Substitutions in a minibinder against a thioredoxin-like fold protein

The target was a thioredoxin-like fold domain-containing protein.

Target sequence: MDTNTKKLRIELLVAGPPTKKCKQLIQMMTSFLEQYPDKLHLDIYYAGEAMTIIPTDGYQRDPADKNRRVPSAYINGKKIASREVPDKDDVEKILISEISKGEDNWQ

Starting binder sequence: QQRREFIEEMKKELEKMREQLEIMQLLLERLKAEQGPDGEEYKELKDIYEDRREDFQDYLLAYQAALQNQ

The two are predicted to dock like this:
């Protein structure tokens, strides 16, 4: 159904099958989806696999594209974590900030 | 008992993880030779390998602790 409200995209690059870091990152973002179900969308990309989802422009044009680290996380096309599980409170601040900007600012 | 079965399942999982790491080491050497140490696919697999090595070490410590409490 395409009568939609646009959603803020979270994009994760992870190993398949996931490592502990990857699992922790996925669990964190899933918990945010549960808190903001009308606002957020989660896309998970698996390293070494062909993409079936069109990434955000920011993900696609990331200056570090040649050496993307696993795992990595992007919010609204902006990398917010590389080779780490970021602090949950810091991620939530970024999400709230992007949500407050509204759909016109989302990729 | 159930504890002995649990410990035996941990051992089997450790064996699987070690085999996976050995295969990944072979793939890493091939990618390094093909692409050099700065190759995109090499670096990506190296990140995964290092994290799986850490996961293996953590699981090995958990297994050793379970044996001590037997």
């Amino acid at each position: 159904m395409d009568t939609n409200t646009k959603k803020l995209r979270i994009e994760l690059l992870v190993a398949g099958p996931p490592t502990k870091k990857c699992k922790q990152l996925i669990q964190m973002m899933t918990s945010f989806l549960e808190q903001y179900p009308d606002k957020l969308h989660l896309d998970i990309y698996y390293a070494g696999e062909a993409m079936t989802i069109i990434p955000t422009d920011g993900y696609q044009r990331d200056p570090a594209d040649k050496n993307r680290r696993v795992p990595s996380a992007y919010i609204n096309g902006k990398k917010i974590a590389s080779r780490e599980v970021p602090d949950k409170d810091d991620v939530e601040k970024i999400l709230i900030s992007e949500i407050s900007k509204g759909e016109d600012n989302w990729q | 008992q159930q504890r002995r079965e649990f410990i035996e399942e941990m051992k089997k999982e450790l064996e699987k993880m070690r085999e996976q790491l050995e295969i990944m080491q072979l793939l890493l050497e091939r990618l390094k030779a093909e692409q050099g140490p700065d190759g995109e696919e090499y670096k990506e697999l190296k990140d995964i390998y290092e994290d799986r090595r850490e996961d293996f070490q953590d699981y090995l410590l958990a297994y050793q602790a379970a044996l001590q409490n037997q």

All structures and effects on binding described here came from computation, and none was measured.

The first variant changed binder Glu44, in the second helix, to Gln, and brought a large predicted gain. The starting design could not be placed reliably on the target, whereas Gln44 now hydrogen-bonded to the backbone of target Arg68 and rested against target Val70. Glutamine has about the reach of glutamate but is neutral and can donate hydrogen bonds, which probably suited a spot lined by backbone and a nonpolar side chain. This variant became the reference, the best design so far and the basis for further substitutions.

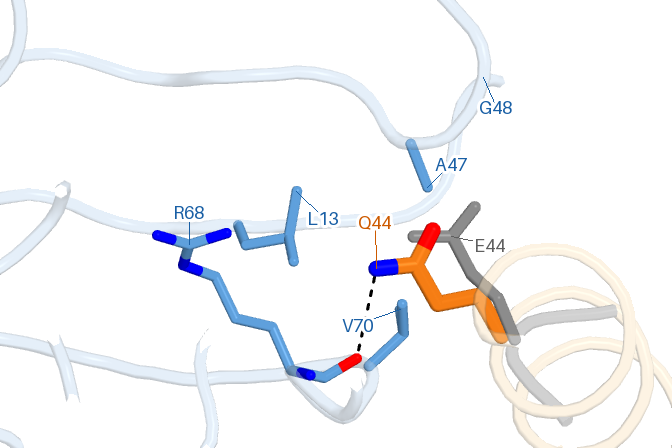
Binder Glu44 to Gln, with the old side chain gray, the new one orange, and target residues, including Arg68 and Val70, blue. Each close-up shows one of several predicted models, with close polar atoms joined by dashes; the description keeps to bonds found in a majority of the models.

The second variant combined Lys43 to Arg, Ile48 to Thr and Arg52 to Val in the same helix. Computed binding went down. Position 43 loosened its contact with target Asn67, Thr48 kept target Ala15 but lost Val70, and Val52 gave up arginine's packing and backbone hydrogen bond with target Pro17. A polar threonine may have suited the nonpolar patch poorly, but no substitution was isolated.

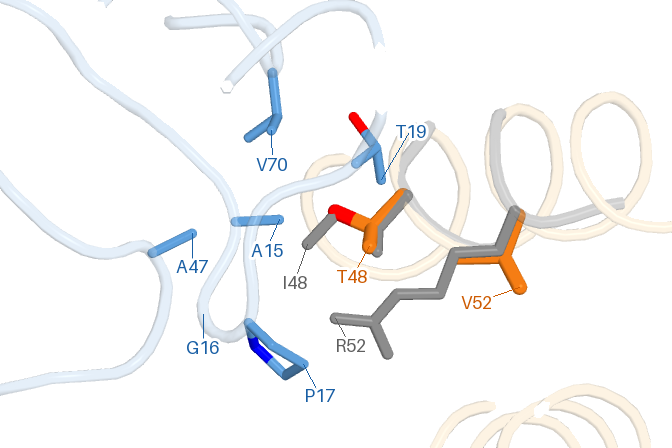
Binder Ile48 to Thr and Arg52 to Val, near target Ala15, Pro17, Thr19 and Val70.

Next came Glu40 to Met, Asp47 to Arg and Asp55 to Asn, and predicted affinity fell sharply. In the reference, Glu40 formed a salt bridge with target Arg68, Asp47 paired with target Arg69 and Arg83, and Asp55 hydrogen-bonded to the backbone of target Lys20. The variant had no dependable binding mode. Removing acids and adding an arginine probably spoiled the charge match with this basic surface.

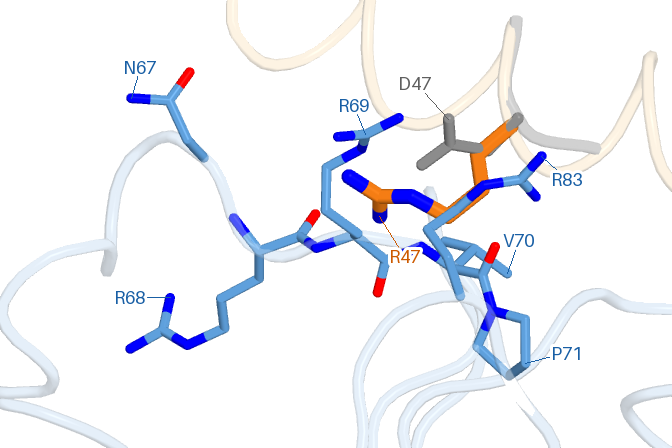
Binder Asp47 to Arg, laid onto the reference pose beside target Arg69, Val70 and Arg83.

Changing binder Asp51 to Tyr alone caused a large predicted loss. The aspartate had sat against target Thr19 and Lys21, forming salt bridges with Lys21 and Arg83. With tyrosine, the model found no convincing complex. A neutral ring could not replace the charge and may also have crowded the site.

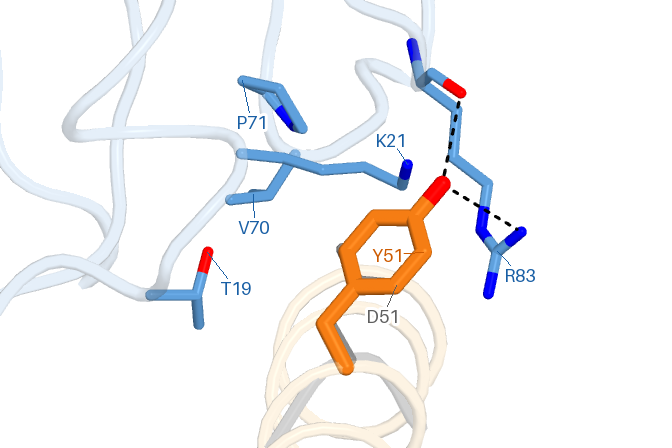
Binder Asp51 to Tyr, among target Thr19, Lys21 and Arg83.

With Gly39 to Ser, Tyr59 to Asp and Leu61 to Ala, the binder was more likely to bind, by the model. Tyr59, on the second helix, had made no lasting contact, but Asp59 formed a salt bridge with target Lys20, and binder Asp55 now packed against that lysine too. Loop position 39 and helix position 61 stayed clear of the target. The new charge pair was the likeliest cause, although it was not tested alone. All three substitutions were carried forward in the new reference.

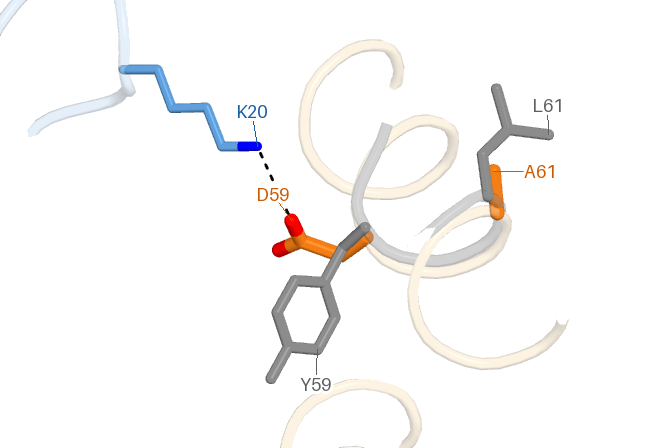
Binder Tyr59 to Asp and Leu61 to Ala, with target Lys20.

The sixth variant took Asp47 to Ser, and computed binding dropped steeply. Serine still lay against target Arg69 and Val70 and kept the hydrogen bond to the Val70 backbone, but the salt bridge to Arg69 and all contact with Arg83 disappeared. Binder Gln44 also shifted from target Arg68 and Val70 toward target Ala47 and Gly48. Hydrogen bonding alone was apparently no substitute for a negative charge between the arginines.

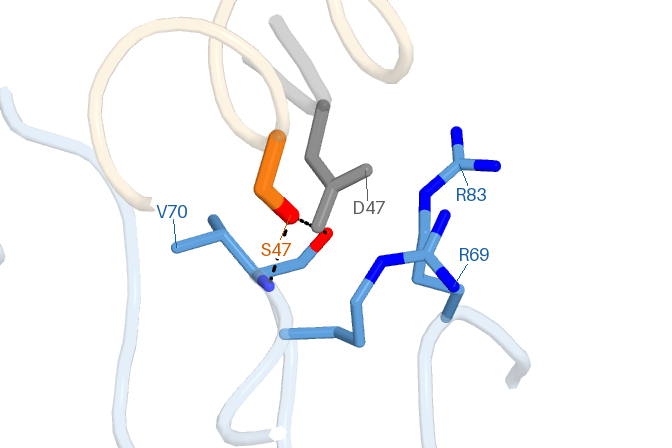
Binder Asp47 to Ser, with target Arg69, Val70 and Arg83.

Glu50 to Asp, Asp51 to Ser and Asp55 to Asn were made together, and the modelled interface deteriorated badly. The binder adopted a different pose, in which positions 50 and 51 lost their salt bridges to target Arg83, and position 51 also lost target Lys21. Asn55 met those residues in place of target Lys20. Losing the charge at 51 plausibly contributed, though the effects could not be separated.

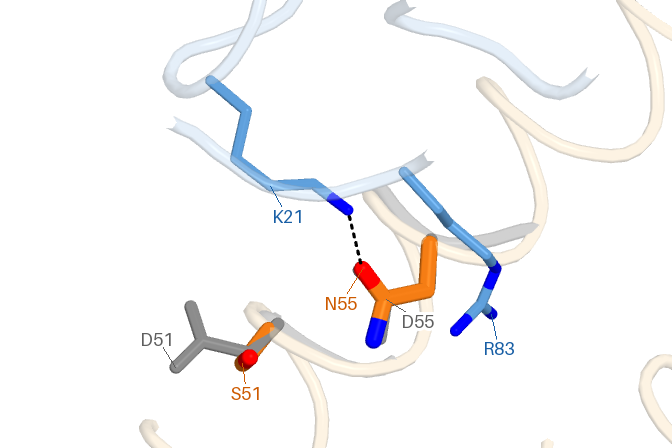
Binder Asp51 to Ser and Asp55 to Asn near target Lys21 and Arg83, with the old binder laid onto the new pose.

The eighth variant carried Gln35 to Lys, Lys43 to Ile and Arg52 to Tyr. Predicted affinity held about level, so the reference stayed. Position 35, in the first helix, remained off the interface, while Ile43 packed against target Arg69. Tyr52 lost arginine's hold on target Pro17 and only grazed Thr19. Either that hold mattered little or new packing elsewhere compensated.

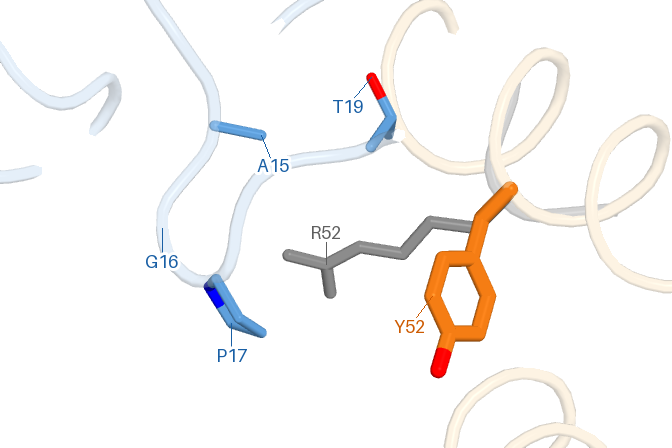
Binder Arg52 to Tyr, beside target Ala15, Gly16, Pro17 and Thr19.

Shortening Gln44 to Asn made the design far less likely to bind, by the model. No reliable placement remained. Asparagine keeps the amide but is one methylene shorter, so it probably could not reach the backbone of target Arg68 while lying against Val70. Taken with the starting glutamate, this suggested that both length and chemistry mattered here.

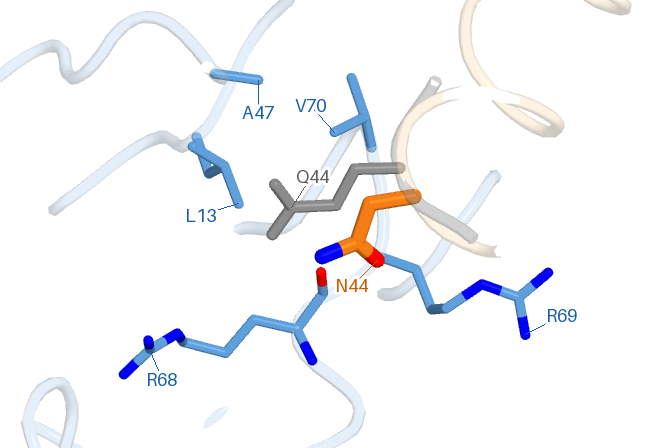
Binder Gln44 to Asn, laid onto the reference pose near target Arg68 and Val70.

Leu27 to Glu, in the binder's first helix, left computed binding essentially unchanged and was not kept. Neither side chain engaged the target, so extra negative charge seemed to offer little without a partner.

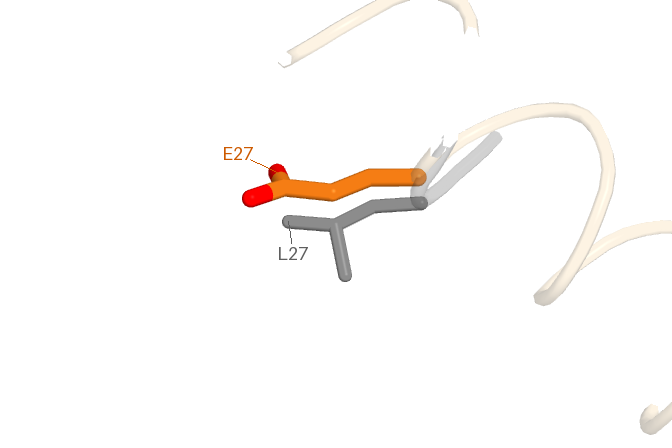
Binder Leu27 to Glu, with no target residue near enough to draw.

Changing Glu50 to Trp gave neither a predicted gain nor a loss, and the reference stood. The salt bridge to target Arg83 vanished, and tryptophan found no steady contact. That bridge may have been dispensable because binder Asp47 and Asp51 already paired with the same arginine.

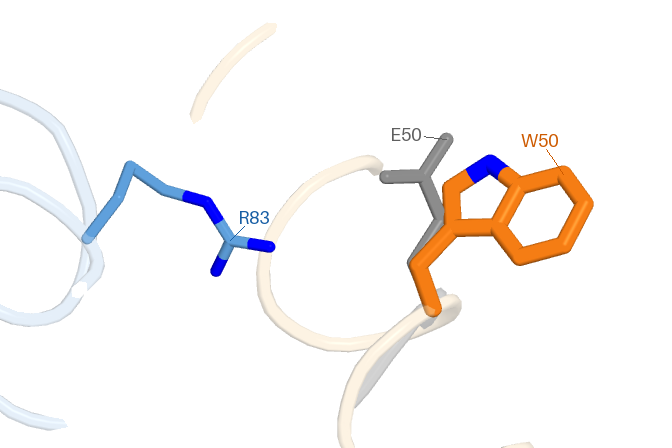
Binder Glu50 to Trp, with target Arg83.

The twelfth variant, Asp58 to Trp, had about the same predicted affinity as the reference and was set aside. Both residues merely brushed target Lys20, suggesting an edge position with room for bulk and little to gain from it.

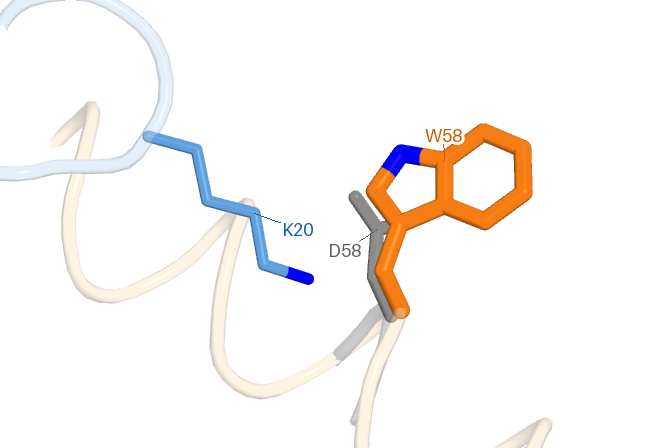
Binder Asp58 to Trp, with target Lys20.

Combining Asp47 to Trp, Asp51 to Tyr and Arg52 to Ile produced a large predicted loss. The binder could no longer be positioned with confidence. Bulky rings replaced the acids that had paired with target Lys21, Arg69 and Arg83, and isoleucine lacked a side-chain donor for the backbone of target Pro17. Tyr51 had already been enough for such a loss by itself.

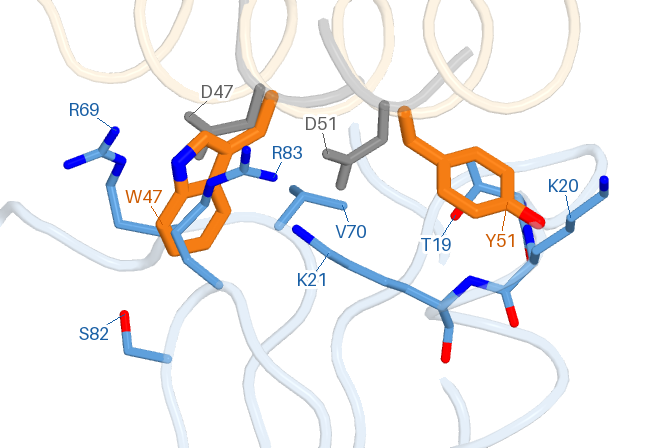
Binder Asp47 to Trp and Asp51 to Tyr, laid onto the reference pose near target Lys21, Arg69 and Arg83.

When Ile48 was changed to Val, computed binding stayed much the same, and isoleucine was retained. Valine still packed against target Ala15 and Val70. The similarly sized threonine had lost Val70 in the second variant, hinting that nonpolar character counted for more than exact size.

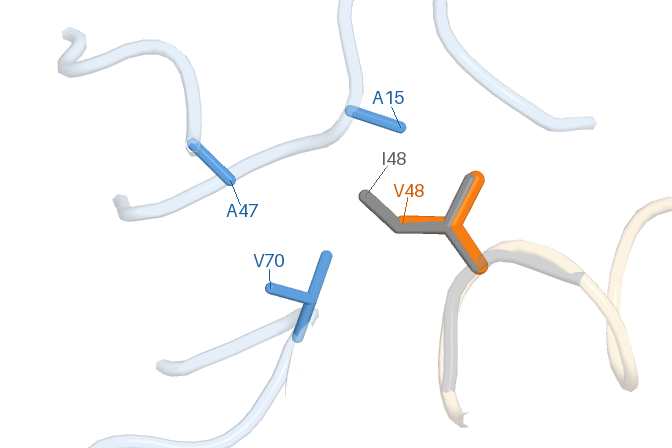
Binder Ile48 to Val, with target Ala15, Ala47 and Val70.

Asp51 to Gln sent predicted affinity far down. The model gave no trustworthy pose. Glutamine is polar, but it is longer and cannot form aspartate's salt bridges with target Lys21 and Arg83. Every replacement tried here was neutral, making lost charge the simplest shared explanation.

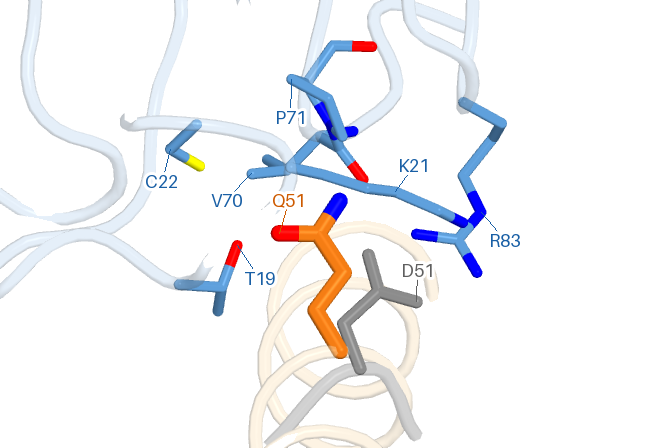
Binder Asp51 to Gln, laid onto the reference pose near target Thr19, Lys21 and Arg83.

Another variant joined Glu40 to Asp, Lys43 to Arg and Arg52 to Tyr, and the modelled interface deteriorated greatly. Asp40 only skimmed target Lys66 and Asn67, losing glutamate's salt bridge and backbone hydrogen bond with target Arg68. Arg43 made glancing contact with target Asn67, Tyr52 kept target Thr19 but lost Pro17, and binder Asp47 stopped packing against target Arg69. Since Tyr52 had been tolerated in the eighth variant, the shorter acid at 40 was a reasonable suspect, although Arg43 could not be excluded.

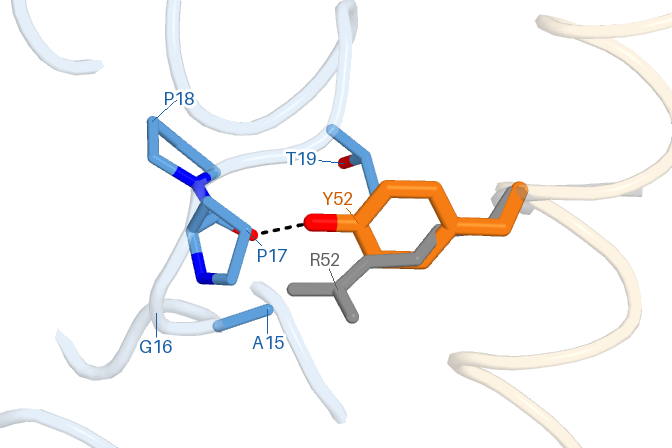
Binder Arg52 to Tyr, beside the target stretch from Ala15 to Thr19.

The best design overall was the fifth variant, which carried Gly39 to Ser, Glu44 to Gln, Tyr59 to Asp and Leu61 to Ala. It had a confidently modelled interface and a large predicted gain over the start.

Final binder sequence: QQRREFIEEMKKELEKMREQLEIMQLLLERLKAEQGPDSEEYKQLKDIYEDRREDFQDDLAAYQAALQNQ

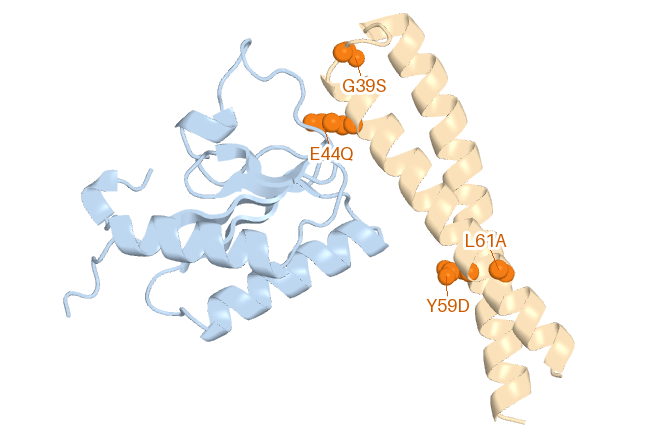
The final complex, with the target pale blue, the binder pale orange and the side chains that differ from the start as orange spheres.

The predictions favored a binder whose second helix presented acids directly to the target's lysines and arginines. Its core was Asp47, paired with target Arg69 and Arg83, Asp51, paired with target Lys21 and Arg83, and a neutral Gln44 long enough to reach the backbone of target Arg68. Less direct evidence supported Glu40 for target Arg68, Asp55 and Asp59 for target Lys20, and nonpolar Ile or Val at 48 for target Ala15 and Val70. Binder positions 27, 50 and 58 tolerated the substitutions tried. The changes to avoid, by the model, were removing the charge at 47 or 51, putting an acid or a shorter amide at 44, and possibly shortening Glu40 or making position 48 polar.